Side-chain changes in a nanobody against an Anaerotignum universal stress protein

The target is a universal stress protein family protein from Anaerotignum.

Target sequence: MITEKKEKVLVLATAQKNALRLIDYGFSLALANDGELHILHVQKGTSVFDGKDTLKRLQELIDYGSRLGACIHVQCDNDVAGCVGGFIEKEEITRVILGEAPLSKEEKALGEWDRIVEVIPETVRLHVVVKEEIQLHRMII

Starting nanobody, numbered sequentially along the chain: DVQLVESGGGLVQPGGSLRLSCAASESDDDDDTMAWYRQGPGEQRELVAVITSDGRQGYADSVKGRFTISRDNAKNMVYLLMSNLRPEDTAVYYCNRIGYGPWGQGTQVTVSS

The predicted pose of the binder on its target:
């Protein structure tokens, strides 16, 4: 007899357009493994209300994830990587979906992406999703 | 390189039905989950339904119970049966592999009284 452990797929989303693509991946992966879909947004600072554009993008993410039956989590923390690591342990996440490492020199120098990858336990499977931008140029009308 | 050809769209009255078809070229990818998306006027493209290679189906809440996704792996075809259509289902419908970048031209569905 094999004890089954429910898969818990975590999408580490931002309030940006590519976040919807991460959610699509998470939805399909959760379906393929008969698991739960979770979405986490970590906002630096003390409130998601500190910027109107951030709030609007967060609303879009919540609406989209909810239509797909996701459990949506929003937390405020200046230590984003620590917050992610704690969430993974607390919720017993089994798979993490993360976007590509940033190409910007400024974001690379901050090392936030690398810190997030470091807090993901080795027992948790990491899925890195690449951007799809190149294919839009092939849709010449 | 994956080629996607959607068809089956049209003008239909509220409460009507349509069946969309998607011809997709063969893929070497082991994770061959296919999906239908739609994009309404002025909106972002959104996921409607998914189907895994072994036939598991998933749906957005707005279409659950009204739409059915299916596939024929031998023919590389994916279908979307849309029933009890509403004006808010009006959109260009696209099929694609989850996570794949290339998009077809889509097929227009218009639900109008």
């Amino acid at each position: 007899m094999i004890t089954e452990k429910k898969e818990k797929v975590l999408v580490l989303a931002t309030a940006q357009k590519n976040a919807l693509r991460l959610i699509d991946y998470g939805f399909s992966l959760a379906l393929a493994n008969d698991g739960e879909l979770h979405i986490l947004h970590v906002q630096k600072g003390t409130s998601v209300f500190d910027g109107k554009d951030t709030l609007k993008r967060l609303q879009e993410l919540i609406d989209y994830g909810s239509r797909l039956g996701a459990c949506i989590h929003v937390q405020c923390d200046n230590d984003v990587a620590g917050c992610v690591g704690g969430f993974i342990e607390k919720e017993e996440i089994t798979r993490v979906i993360l976007g590509e490492a940033p190409l910007s020199k400024e974001e690379k120098a901050l090392g936030e992406w690398d810190r997030i990858v470091e807090v993901i336990p080795e027992t948790v499977r990491l899925h890195v999703v690449v951007k799809e931008e190149i294919q839009l140029h092939r849709m010449i009308i | 390189d994956v080629q996607l050809v959607e068809s089956g769209g049209g003008l239909v009255q509220p409460g009507g039905s349509l069946r969309l078809s998607c011809a997709a070229s063969e893929s070497d990818d082991d994770d061959d989950t296919m999906a239908w998306y739609r994009q309404g006027p002025g909106e972002q493209r959104e996921l409607v339904a998914v189907i895994t290679s072994d036939g598991r189906q998933g749906y957005a809440d707005s279409v659950k119970g009204r739409f059915t996704i299916s596939r024929d792996n031998a023919k590389n075809m994916v279908y979307l049966l849309m029933s009890n259509l509403r004006p808010e289902d009006t959109a260009v419908y696209y099929c694609n592999r989850i996570g794949y970048g290339p998009w077809g031209q889509g097929t227009q569905v218009t639900v109008s009284s």

All structures and binding outcomes here are computed, and none has been checked by experiment.

1. The first mutant carries T33D in CDR1, and computed binding goes up. Threonine only grazes target S28, whereas aspartate hydrogen bonds to it, a natural pairing of carboxylate and hydroxyl. The pose also shifts and binder V50 gains packing against target L31, so the benefit need not come from the hydrogen bond itself. This becomes the running best.

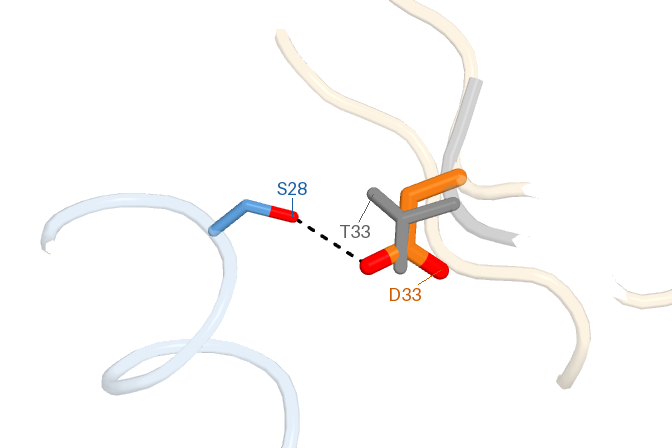
T33D beside target S28, with the old side chain in gray, the new one in orange and the target in blue. The close-ups each come from a single predicted structure, whose polar contacts are dashed; the text goes by what most predictions agree on, which may be fewer bonds.

2. With I98W in CDR3, the modelled interface deteriorates sharply. Isoleucine rests against the target's helical residues Y25 and S28, but with tryptophan the nanobody cannot be placed reliably. The indole is probably too large for the space against the helix. I98 stays.

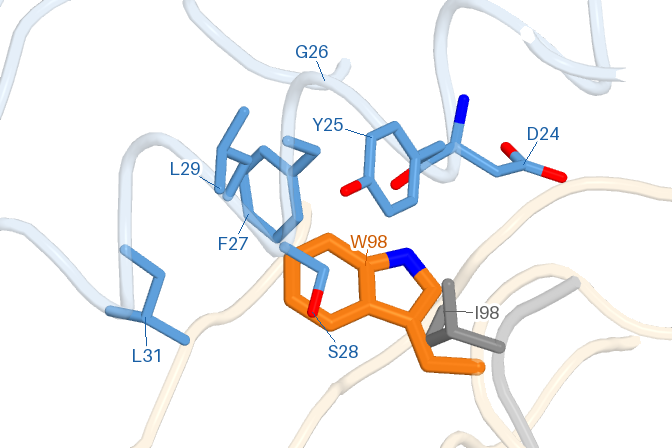
I98W overlaid on the earlier pose, with target residues including D24, Y25, F27 and S28.

3. G101K, also in CDR3, underperforms in silico. Glycine lies at the fringe of target E132, and lysine merely brushes E132 and Q135, forming no salt bridge. The loop may be giving up glycine's backbone freedom for little in return, and the change is dropped.

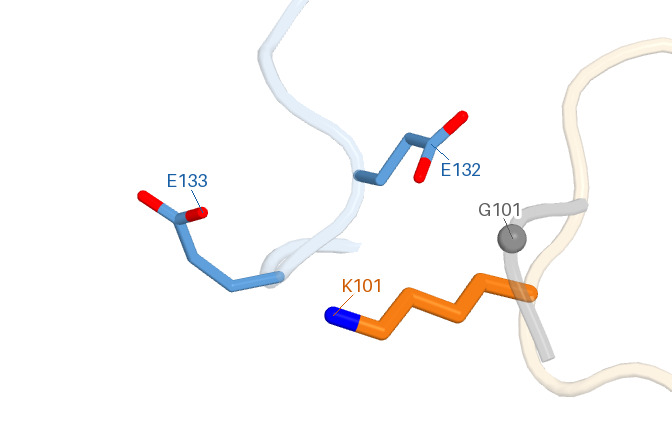
G101K near target E132 and E133.

4. Predicted affinity is lower for Y59D+Y100L. Binder position 59 in CDR2 only skims target F27 with either side chain. In CDR3, Y100 packs against target L136, while leucine manages just a faint contact with target E132. That lost packing is a plausible cause, though the two changes cannot be separated. Both tyrosines stay.

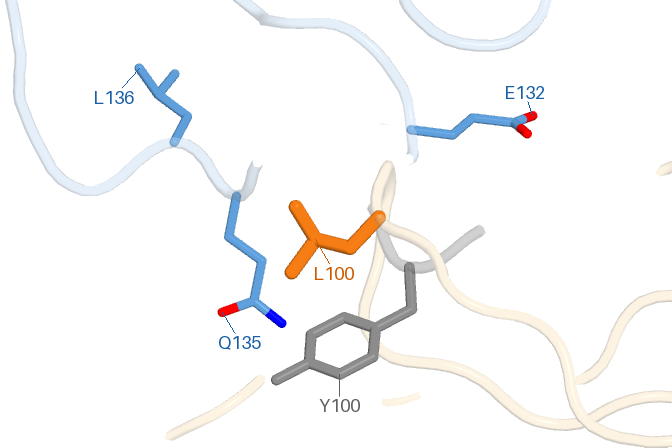
Y100L with target E132, Q135 and L136.

5. Q57Y in CDR2 is disfavored by the calculation. Glutamine and tyrosine both make only marginal contact with target L31, so the ring adds no real packing. The pose shifts, but the contacts do not explain the decline. Q57 is retained.

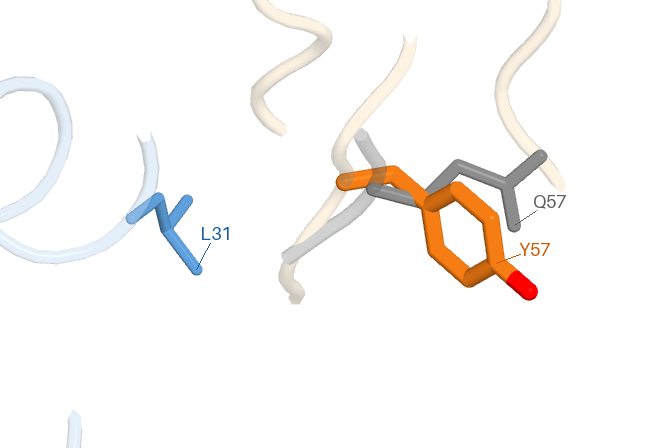
Q57Y next to target L31.

6. P102G in CDR3 leaves computed binding about level. Proline lightly touches target E132 and I134, and glycine has no consistent partner, which suggests that those contacts contribute little. The running best keeps P102.

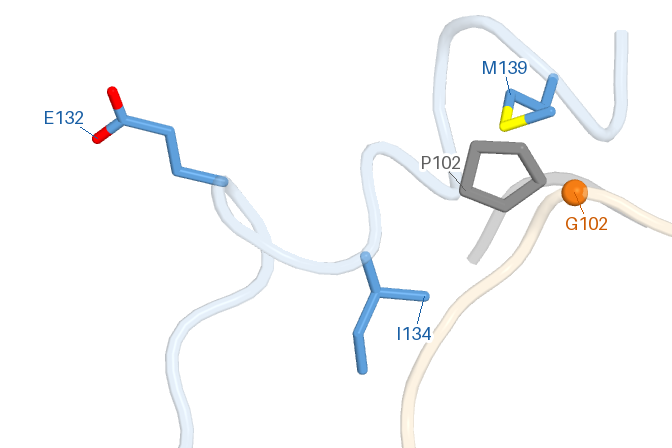
P102G with target E132, I134 and M139.

7. The G58E mutant underperforms badly in silico. This CDR2 glycine sits just within reach of target F27 and L31, and glutamate yields no dependable binding mode. A likely reading is that a long, charged side chain is hard to fit beside this hydrophobic patch. G58 stays.

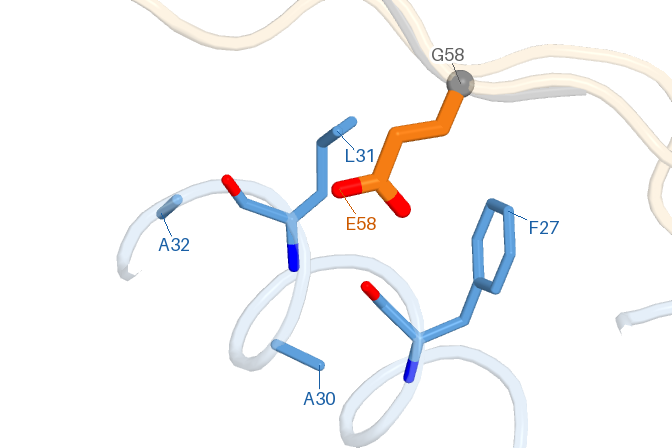
G58E superimposed on the earlier pose, with target F27, A30, L31 and A32.

8. For I98N, predicted affinity is far lower. Isoleucine's packing against target Y25 and S28 gives way to a complex with no trustworthy arrangement. Asparagine is close to isoleucine in size but polar, so together with the tryptophan result this suggests a need for both modest bulk and hydrophobicity. The change is discarded.

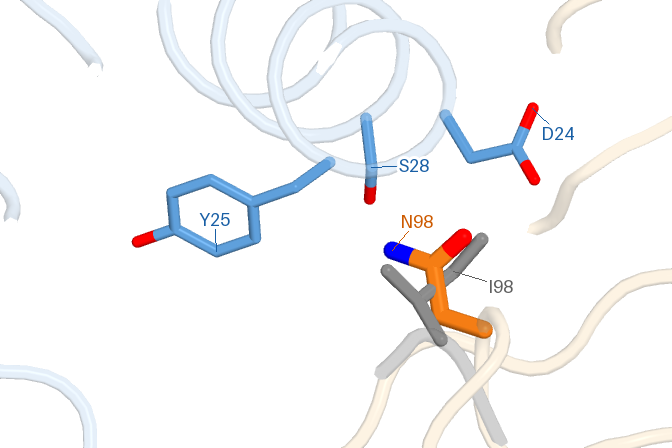
I98N overlaid on the earlier pose, with target D24, Y25 and S28.

9. R56Y+Y100F sends computed binding steeply down. In CDR2, arginine lies against target L31 and A32, while tyrosine keeps only L31. At binder position 100, phenylalanine loses the packing on target L136 and only grazes R21 and E132. Both sites give up contact, so either or both could be responsible. Neither change is kept.

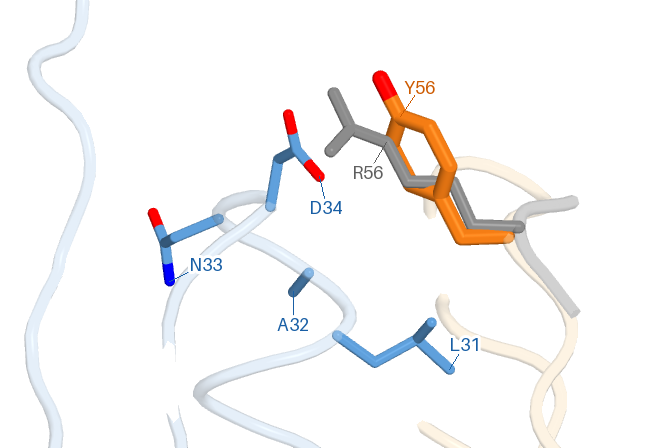
R56Y with target L31, A32, N33 and D34.

10. With R56K alone, the modelled interface improves. Lysine preserves arginine's packing against target L31 and A32, and adds a hydrogen bond to the A32 backbone and a salt bridge with target D34. Its methylenes apparently cover the hydrophobic end of the helix while its compact charged tip reaches the adjoining loop. The running best is now T33D+R56K.

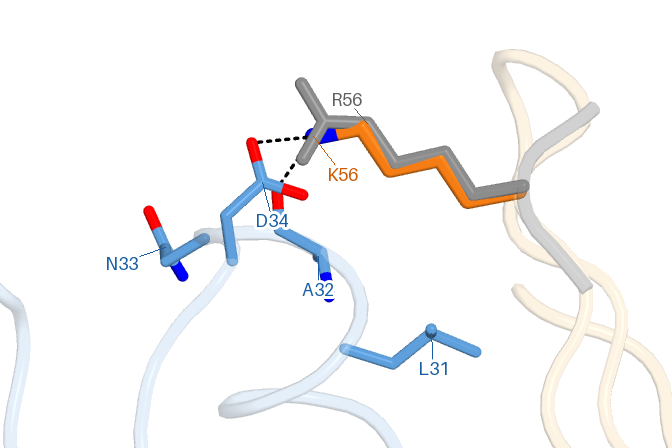
R56K with target L31, A32, N33 and D34.

11. D33P performs about the same in silico as the running best. The hydrogen bond to target S28 dwindles to a light touch, and binder G99 loses its backbone hydrogen bond to target R21. The contacts do not show what offsets these losses, but the S28 bond appears dispensable. D33 is carried forward.

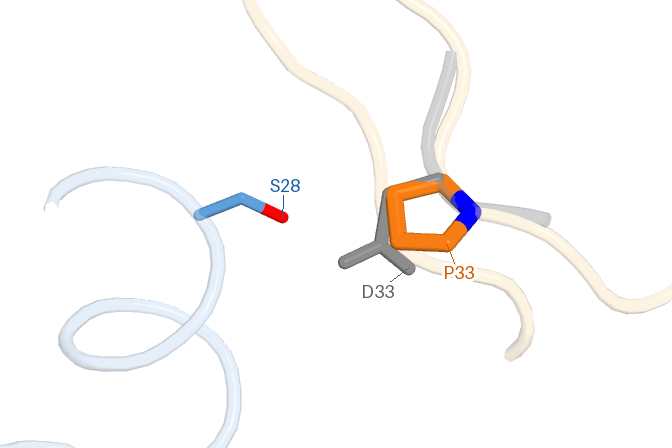
D33P beside target S28.

12. The calculation disfavors Y59Q+Y100L. Glutamine, like tyrosine, hardly reaches target F27. Binder Y100 packs against target E132 in the current running best, and leucine loosens that to a glancing contact. This echoes mutant 4, though again Y100L is not tested alone. The pair is dropped.

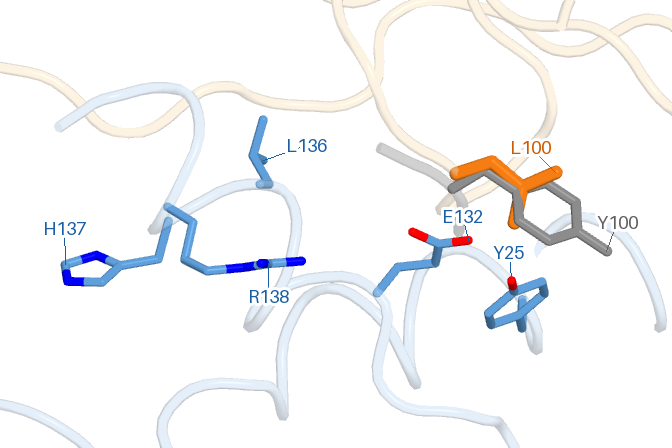
Y100L amid target Y25, E132, L136, H137 and R138.

13. Computed binding goes down with Y59P+Y100N. Proline remains at the edge of target F27, while asparagine gives up tyrosine's packing on target E132 and finds no lasting replacement. Losing the ring may be the cost, although proline could also strain the CDR2 backbone. The running best is unchanged.

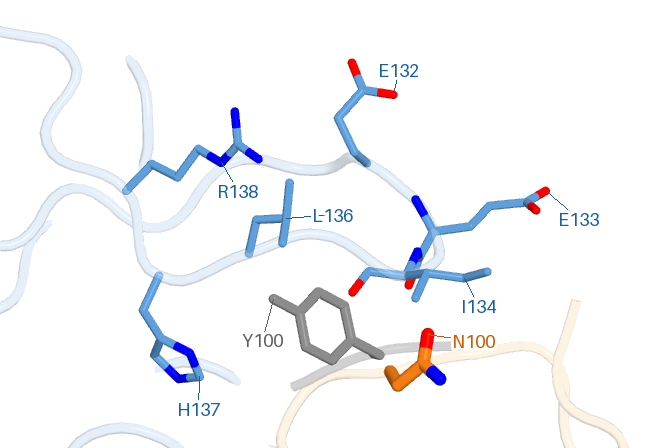
Y100N with target residues including E132, I134 and L136.

14. I98V+G99A outperforms the running best in silico. Valine packs against target D24 and S28, where isoleucine met Y25 and S28. Alanine keeps glycine's backbone hydrogen bond to target R21 but loses the one to Y25. A smaller branched hydrophobe may sit more comfortably on the helix, or alanine may stiffen the loop, but neither effect is isolated. Both changes are carried forward.

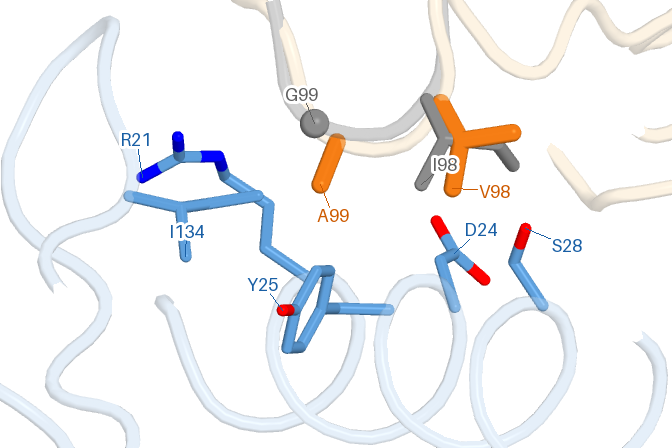
I98V+G99A with target R21, D24, Y25, S28 and I134.

15. V50L+G58K is strongly disfavored by the calculation. In the running best, binder V50 nestles against target F27, S28 and L31, with G58 at the rim of the same patch, whereas the mutant has no convincing docked structure. Leucine may crowd the site, but lysine alone might suffice, since the oppositely charged G58E also fares very poorly. Neither change is adopted.

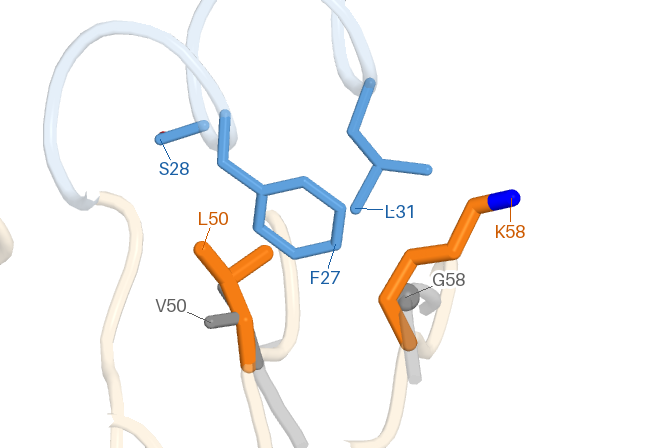
V50L+G58K placed on the earlier pose, with target F27, S28 and L31.

The best design overall is mutant 14, which carries T33D+R56K+I98V+G99A. Its interface is modelled with confidence, and its predicted binding is far better than that of the starting nanobody.

Final sequence: DVQLVESGGGLVQPGGSLRLSCAASESDDDDDDMAWYRQGPGEQRELVAVITSDGKQGYADSVKGRFTISRDNAKNMVYLLMSNLRPEDTAVYYCNRVAYGPWGQGTQVTVSS

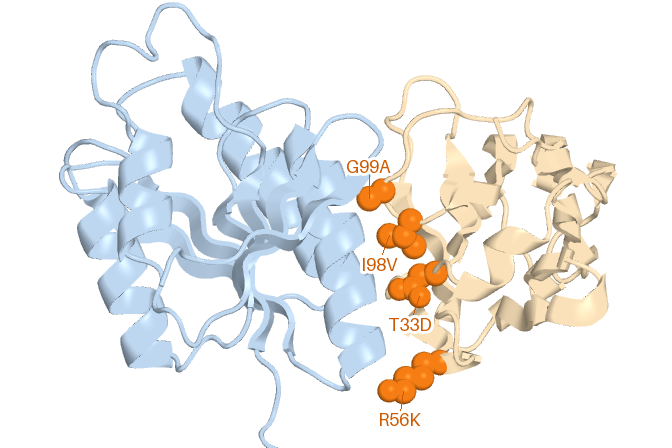
The whole final complex, with the target in pale blue, the binder in pale orange and the side chains that differ from the start as orange spheres.

The predictions favor a binder that covers the target's helical surface around F27, S28 and L31 with compact, largely hydrophobic side chains, here L47, V50, T52 and V98. Position 98 appears to need a branched aliphatic residue, isoleucine or valine. The framework takes part too: binder E46 forms a salt bridge with target R67, D61 makes a backbone hydrogen bond with that same arginine, and L47 packs against target D24, F27 and L68 and has a backbone hydrogen bond to Y64. These framework positions and T52 are never varied, so their importance is inferred from contacts alone.

At the edges, the calculation prefers lysine at binder position 56, reaching target A32 and D34, and accepts a small residue at 99 whose backbone bonds to target R21. At binder position 33, aspartate is favored over threonine, with proline doing about as well as aspartate.

On the binder, the predictions argue against bulky or polar residues at 98, long charged residues in place of G58, tyrosine at 57 and lysine at 101. They also lean toward keeping Y100, with the caveat that every replacement comes paired with another change.